# Side-chain replacements in a minibinder against a DUF6843 protein

The target was a DUF6843 domain-containing protein from Chryseobacterium.

Target sequence: MKKYIILFIVFLCLSCKTKNITEIVLIPKGFTGKVVVIFNQNYENMKILDKGERVYLIPEDGILLSKFRKEKANYKTHYFFVDSLGNKTPIESLREVKRTTVKIYNEEFGVMGNSDDKKSLRYFGFYVSSLDSLESFFKSDYENDYNKQIMKKTGYNF

Starting minibinder sequence: SLFYEEKKEEEFANPQDYILYLLEQVKKAQRVLREEYDKHREEREREMSELLKEIKRLVDRLEQ

Backbone model:
């Protein structure tokens, strides 16, 4: 009796596995700049596909409010430009060596505000840029203006 | 510098992997710039710009 209970408990522990999350990020054709997806927001336009894929439709300002939580998972993210007709074009990987091609740089999970503040913003962010233009999006005047837009859109000052 | 691991180009199987490594160092440097409060900001910006110049030079070489 005891040995079967212990064996059953070990079997249940072996059934634990890391969650896999697939994300599809749709970026307006012609957009360049910083993009953030801000988690835990009261926002209604989230889409899950038949296979549980998360769809992020990035607005023209690059700031998406999402009610999704940041989860402990293996993430696989696919990026597309989408035109006004809904046509999707995959964005080239960083292995493609062209300075003028617009790609995805500096993907990160982060926090805006004090990490000890429960109101602080958890986000997934990246830059949509050519290599030639990338540094311009790191300048403090661009970052300060972008952060003001986030503060206005979320109502959180940081 | 803790976010400058000195790896040389010859340690990589191909130039694209070296470029990806340098881009990762740019990402680390940019994060530090966002978090650092003024003390060494100008030096960090200069370091990041030098990394980006090297990446551009390598990309130009590969496009030939």
């Amino acid at each position: 009796m005891k040995k079967y209970i212990i064996l059953f408990i070990v079997f249940l522990c072996l059934s634990c596995k890391t969650k896999n999350i697939t994300e599809i990020v749709l970026i307006p054709k012609g957009f360049t700049g910083k993009v953030v997806v801000i988690f835990n927001q009261n926002y209604e336009n989230m889409k899950i596909l038949d296979k549980g894929e998360r769809v992020y439709l990035i607005p023209e300002d690059g700031i998406l409010l999402s009610k999704f939580r940041k989860e402990k998972a293996n993430y696989k993210t696919h990026y597309f430009f989408v035109d006004s007709l809904g046509n999707k074009t995959p964005i080239e990987s960083l292995r493609e060596v062209k300075r003028t091609t617009v790609k995805i740089y500096n993907e990160e999970f982060g926090v805006m505000g004090n990490s000890d503040d429960k109101k602080s913003l958890r986000y997934f962010g990246f830059y949509v840029s050519s290599l030639d233009s990338l540094e311009s999006f790191f300048k403090s005047d661009y970052e300060n203006d972008y952060n003001k837009q986030i503060m206005k859109k979320t109502g959180y000052n940081f | 510098s803790l976010f400058y691991e000195e790896k040389k180009e010859e340690e990589f199987a191909n130039p694209q992997d070296y470029i990806l490594y340098l881009l990762e160092q740019v990402k680390k440097a940019q994060r530090v710039l966002r978090e650092e409060y003024d003390k060494h900001r100008e030096e960090r910006e200069r370091e990041m710009s030098e990394l980006l110049k090297e990446i551009k030079r390598l990309v130009d070489r590969l496009e030939q």

All structures and outcomes described here were computed rather than measured, so they remain unverified predictions.

1. In silico, Gln30Met sharply lowered affinity relative to the starting design, which served as the first reference. In the binder's first helix, Gln30 had hydrogen-bonded to target Tyr127 and rested against target Phe138. The variant could not be placed reliably on the target, so its contacts were unknown. Methionine has a similar reach but no amide, which suggests that a purely nonpolar side chain suited this spot poorly. Gln30 stayed.

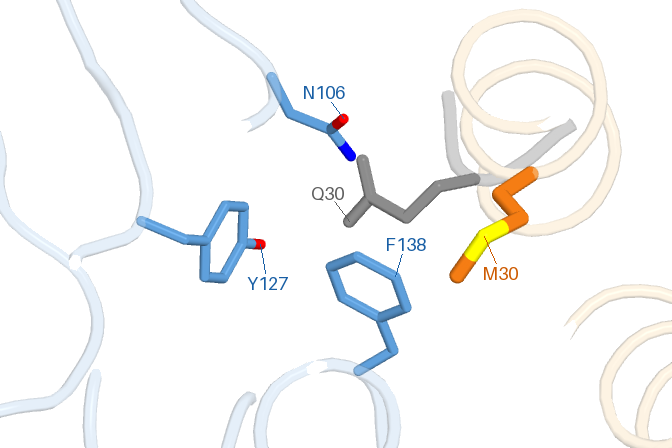
Gln30Met laid onto the reference pose, with the old side chain in gray, the new one in orange, and target Asn106, Tyr127 and Phe138 in blue. Each close-up shows one of several predicted models, with close polar atoms joined by dashes; the text goes by what most predictions agree on, which may be fewer bonds.

2. The Glu63Phe variant was predicted to bind the target far worse than the reference. Glu63, near the end of the binder's third helix, had formed a hydrogen bond with the backbone of target Arg99. A phenyl ring cannot make that bond, and it probably fitted badly beside a positively charged target loop, although no dependable complex emerged to show this. The replacement was dropped.

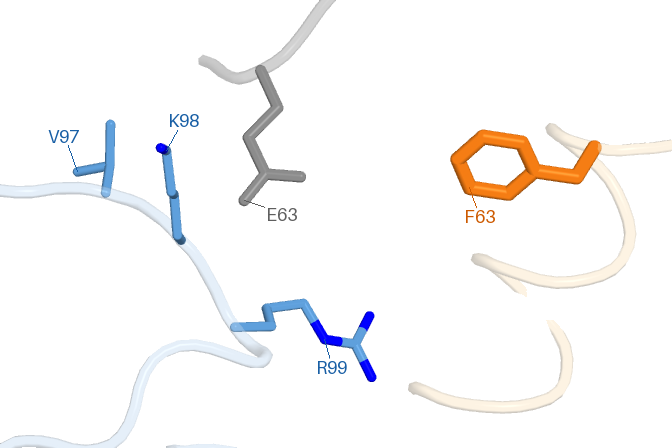
Glu63Phe superimposed on the reference pose, beside target Val97, Lys98 and Arg99.

3. The Leu52Lys variant of the binder lost a great deal of predicted affinity. Leu52, in the third helix, had lain against target Glu135. Lysine might look like a natural partner for glutamate, but the variant found no convincing binding position. Leucine's nonpolar contact may have been worth more than a possible charge pair, and the reference kept it.

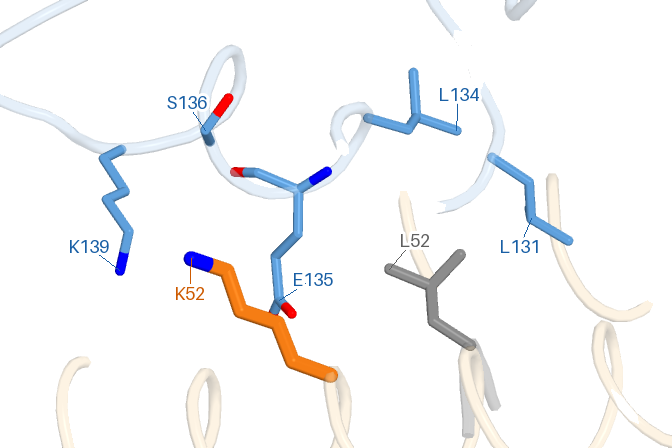
Leu52Lys overlaid on the reference pose, near target Leu131, Leu134, Glu135 and Lys139.

4. Gln16Tyr, Leu20Val and Gln30Thr, all in the first helix, made what was expected to be a far poorer binder than the reference. Binder Gln16 had only grazed target Arg95 and Val97, while Leu20 had nestled against target Leu94 and Arg95, and Gln30 had reached target Tyr127 and Phe138. The new arrangement was uncertain. Valine and threonine are shorter than the residues they replaced and less comfortable in helices, so either could have hurt, but their effects were not separated. None of the three was kept.

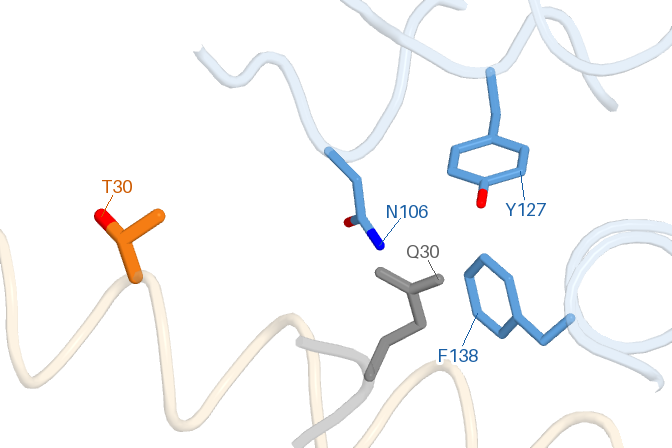
Gln30Thr laid onto the reference pose, with target Asn106, Tyr127 and Phe138.

5. For Asn14Gln, Gln30Val and Leu52Arg together, predicted binding was steeply down. Asn14, in a binder loop, had made only glancing contact with target Arg95. The other replacements removed the amide facing target Tyr127 and again put a positive charge in place of the leucine beside target Glu135. No trustworthy pose resulted. Positions 30 and 52 had each been sensitive alone, making them the likelier causes, and the reference stood.

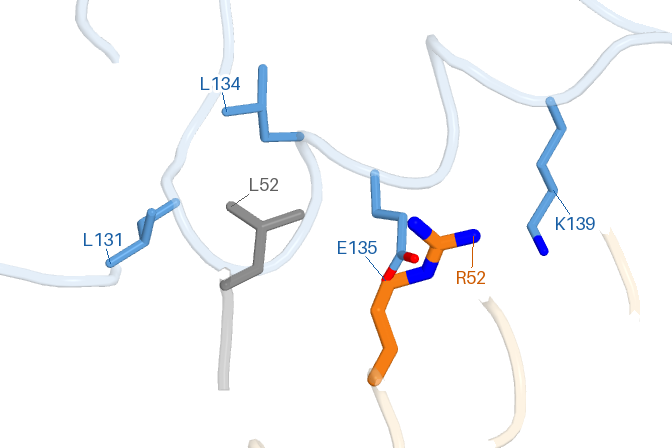
Leu52Arg superimposed on the reference pose, among target Leu131, Leu134, Glu135 and Lys139.

6. Next came Arg31Ser, Leu33Pro and Lys56Trp, and the predicted outcome was a gain of affinity. In the binder's third helix, Lys56 had touched target Arg99 and Leu131, holding its positive charge close to the arginine's. Tryptophan kept both contacts, plausibly replacing repulsion with a broad ring suited to arginine and leucine alike. In the first helix, Ser31 hydrogen-bonded to target Glu108 where Arg31 had formed a salt bridge, and binder Arg34 also lost its bridge to that glutamate. Binder loop position 33 had no lasting target contact before or after. No replacement could be credited alone, and all three entered the new reference.

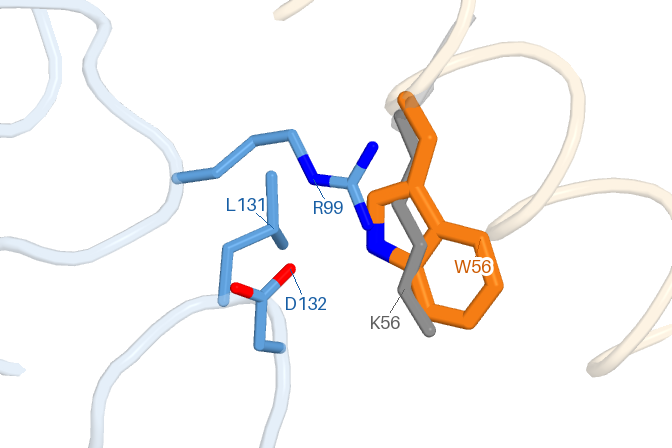
Lys56Trp with target Arg99, Leu131 and Asp132.

7. In the model, Tyr37Arg raised affinity for the target. Tyr37, in the binder's second helix, had not engaged the target consistently, whereas arginine formed a salt bridge with target Glu143. Its long, positively charged side chain apparently turned an idle position into a partner for this acidic helix residue. The variant became the reference.

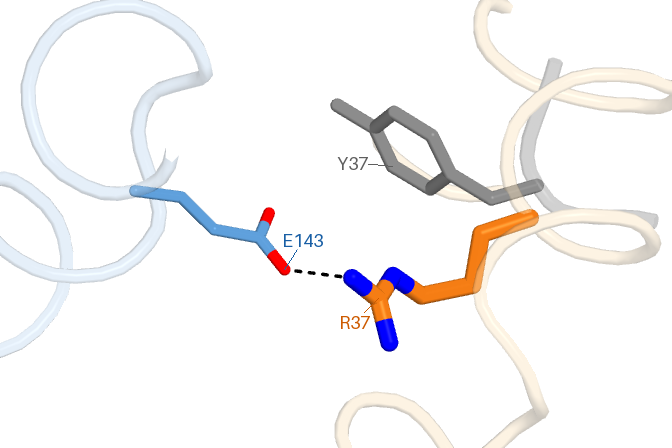
Tyr37Arg with target Glu143.

8. The Ile55Gln variant was computed to bind the target much worse. Ile55, in the binder's third helix, had sat against target Leu131, and with glutamine there the binder had no well-defined placement. A polar amide is costly to withdraw from water and gains no hydrogen bond from a leucine side chain, which could explain the loss. Isoleucine was retained.

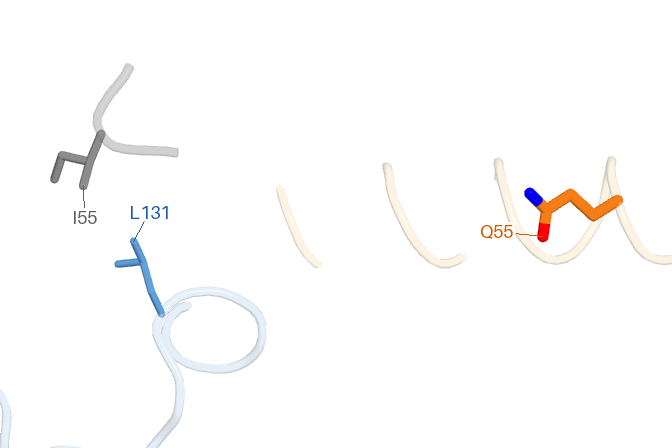
Ile55Gln overlaid on the reference pose, next to target Leu131.

9. The Val59Tyr variant of the binder lost modelled affinity. From the third helix, Val59 had contacted target Val97, Lys98 and Arg99. Tyrosine still met Val97 and Arg99 and reached target Leu131, but it gave up Lys98, and binder Ile19 lost its contact with target Val97. The ring may have been too bulky to let this target loop settle against the binder. It was not carried forward.

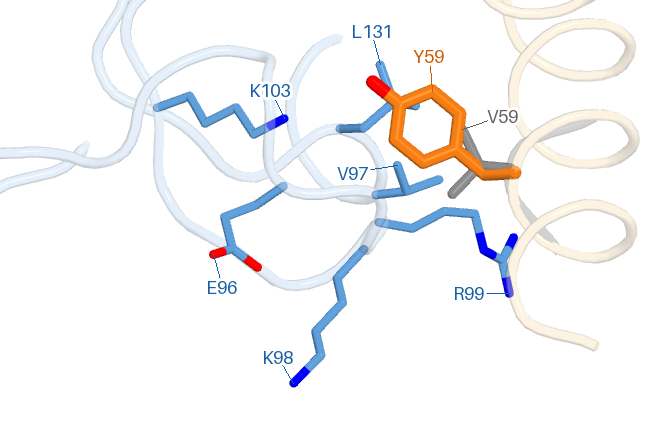
Val59Tyr among target Val97, Lys98, Arg99 and Leu131.

10. Lys27Gly gave a poorer predicted binder than the reference. Lys27, in the first helix, had leaned on target Asn106 and hydrogen-bonded to the backbone of target Glu107. Glycine merely brushed Asn106, and its flexibility may also have weakened the helix. Elsewhere, binder Leu23 gained contact with target Val97, and binder Arg44 bonded to the backbone of target Phe138, but these evidently did not compensate. Lys27 stayed.

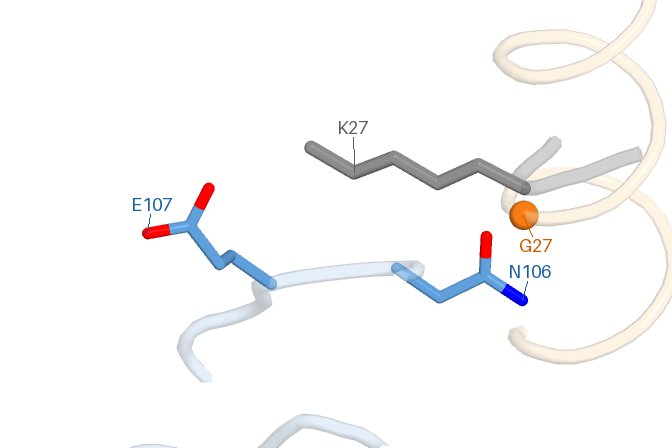
Lys27Gly beside target Asn106 and Glu107.

11. The computed call for Pro33Ser, Glu45Asp and Leu52Met was that binding went down. Binder loop position 33 still had no stable target partner. In the third helix, position 45 traded a faint contact with target Ser140 for one with target Glu135, while Met52 kept leucine's contact with Glu135 and added target Leu131. These contacts did not explain the decline, and the whole set was discarded.

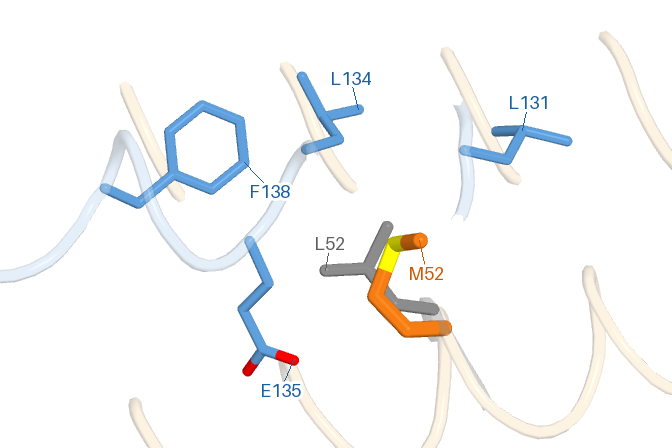
Leu52Met with target Leu131, Leu134, Glu135 and Phe138.

12. For Ser31Ala, Arg41Met and Asp60Glu, the predicted outcome was a large loss of affinity. Alanine removed the hydroxyl with which binder Ser31 had bonded to target Glu108. In the third helix, Arg41 had just skimmed target Ser140, and Asp60 had formed a salt bridge with target Arg99. Glutamate preserves that charge, though its extra length could have spoiled the geometry. With simultaneous changes and no reliable complex, the cause remained open, and the reference was unchanged.

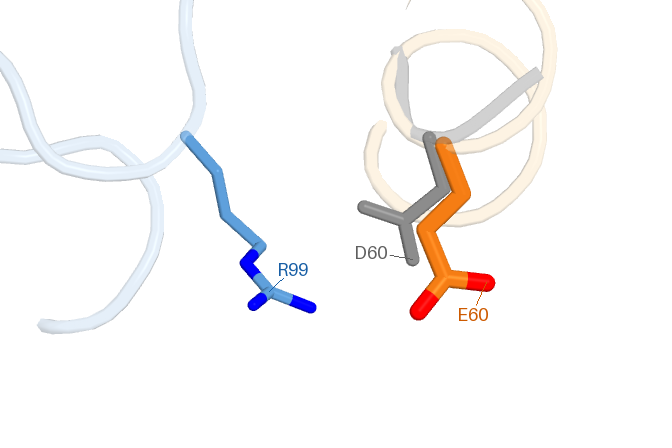
Asp60Glu laid onto the reference pose, beside target Arg99.

13. In silico, Gln16Gly, Leu23Thr and Gln30Arg greatly lowered affinity. In the reference, these first-helix positions had made, respectively, marginal contact with target Arg95 and Val97, close contact with target Tyr105, and close contact with target Phe138. Binder Gln30 no longer showed its bond to target Tyr127, so its value may have lain as much in fit as in hydrogen bonding. The variant's placement was too uncertain to interpret. A floppier helix, less nonpolar surface against Tyr105 or a bulky charge beside Phe138 could each have contributed. None was adopted.

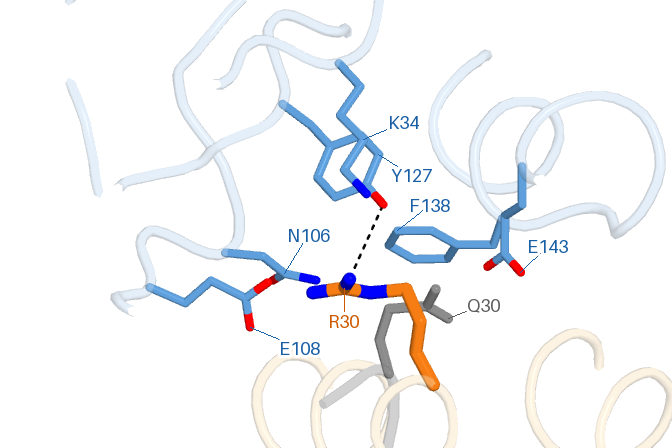
Gln30Arg with target Asn106, Glu108, Tyr127, Phe138 and Glu143.

14. The Ile55Trp variant was expected to bind the target far worse. Where binder Ile55 had fitted against target Leu131, tryptophan left no clear binding mode. Taken with the glutamine result, this suggested that the position needed both nonpolar character and a compact shape. Ile55 remained.

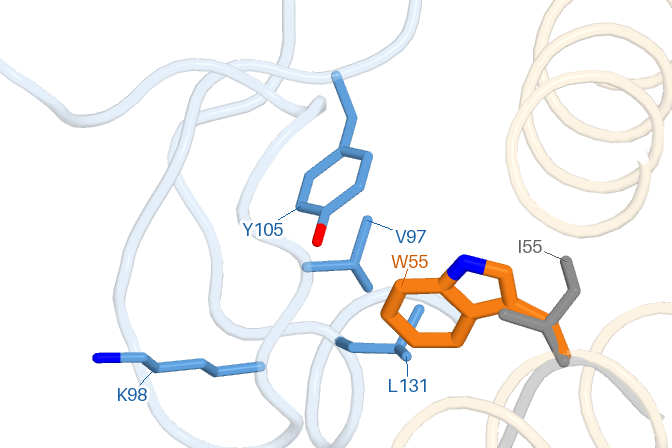
Ile55Trp superimposed on the reference pose, near target Val97, Lys98, Tyr105 and Leu131.

15. The Gln16Asn variant of the binder lost predicted affinity. In place of glutamine's light touch on target Arg95 and Val97, asparagine hydrogen-bonded to the Arg95 backbone. Binder Ser49 gained a hydrogen bond to target Glu135, and target Val97 picked up binder Leu23 while losing binder Val59. The contacts offered no clear explanation, although asparagine's weaker preference for helices may have mattered. Gln16 was kept.

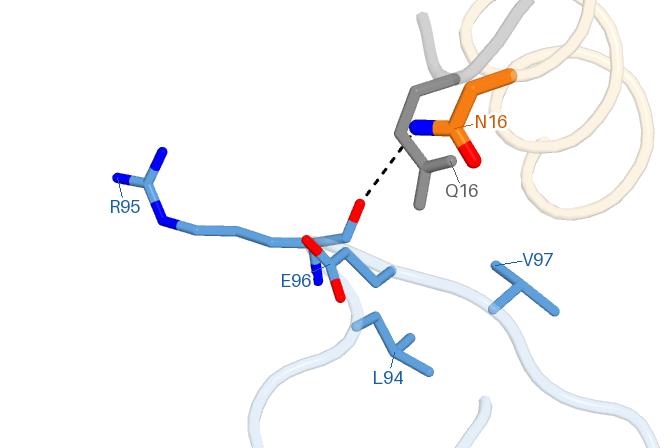
Gln16Asn alongside target Leu94, Arg95, Glu96 and Val97.

16. Val59Ala made what was predicted to be a better binder than the reference. Of valine's contacts with target Val97, Lys98 and Arg99, alanine kept only Arg99, while nearby binder Leu62 came to rest on Val97. A smaller side chain probably let the third helix sit more comfortably against the target loop, consistent with the loss seen for tyrosine. Alanine also favors helices more than either residue. The replacement was kept.

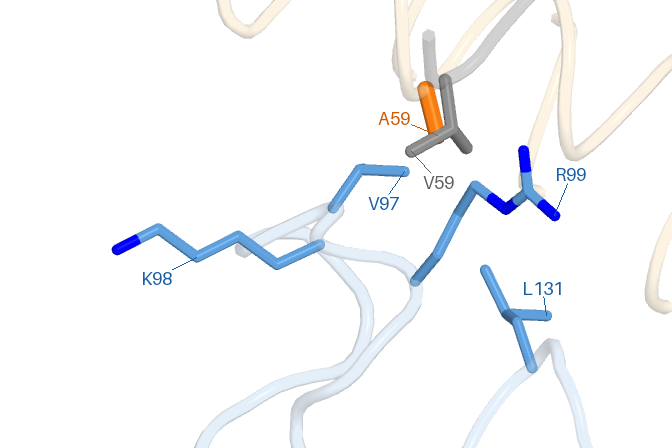
Val59Ala with target Val97, Lys98, Arg99 and Leu131.

This last variant was the best overall and was predicted to bind far better than the starting design. It carried Arg31Ser, Leu33Pro, Tyr37Arg, Lys56Trp and Val59Ala.

Final sequence: SLFYEEKKEEEFANPQDYILYLLEQVKKAQSVPREERDKHREEREREMSELLKEIWRLADRLEQ

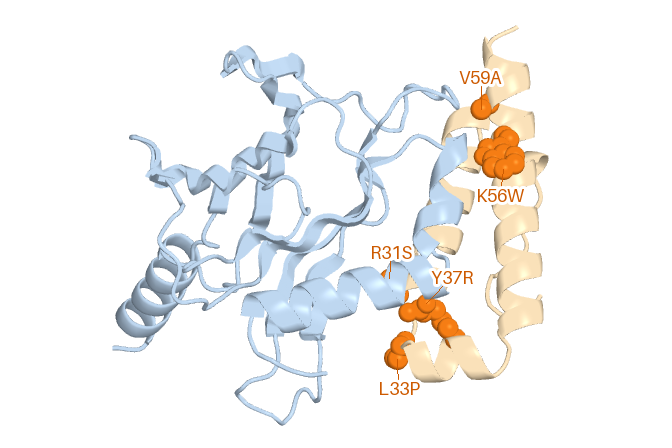
The whole final complex, with the target in pale blue, the binder in pale orange and the side chains that differ from the start as orange spheres.

Against this target, the predictions favored a binder with closely fitted nonpolar side chains: Ile55 against target Leu131, Leu52 against target Glu135, and a small residue such as alanine at 59, facing target Arg99. Binder Ile19, Leu20, Leu23 and Leu62 covered the target's Leu94, Val97 and Tyr105, while binder Val26 and Met48 met target Phe138, though none of these was tested alone.

Among the binder's polar positions, the predictions favored lysine at 27 beside target Asn106 and Glu107, glutamine at 30 beside target Phe138, arginine at 37 for target Glu143, and glutamate at 63 by the target's basic loop. Binder Trp56 and Asp60 around target Arg99, and binder Ser31 at target Glu108, were supported only by combined changes. The predictions argued against bulky rings at binder positions 55, 59 and 63, positive charge at 52, a polar residue at 55, glycine at 27, asparagine at 16 and replacing Gln30. Extra contacts alone did not ensure better predicted binding, and side chains seemed to do best when their size and charge matched the patch of target they faced.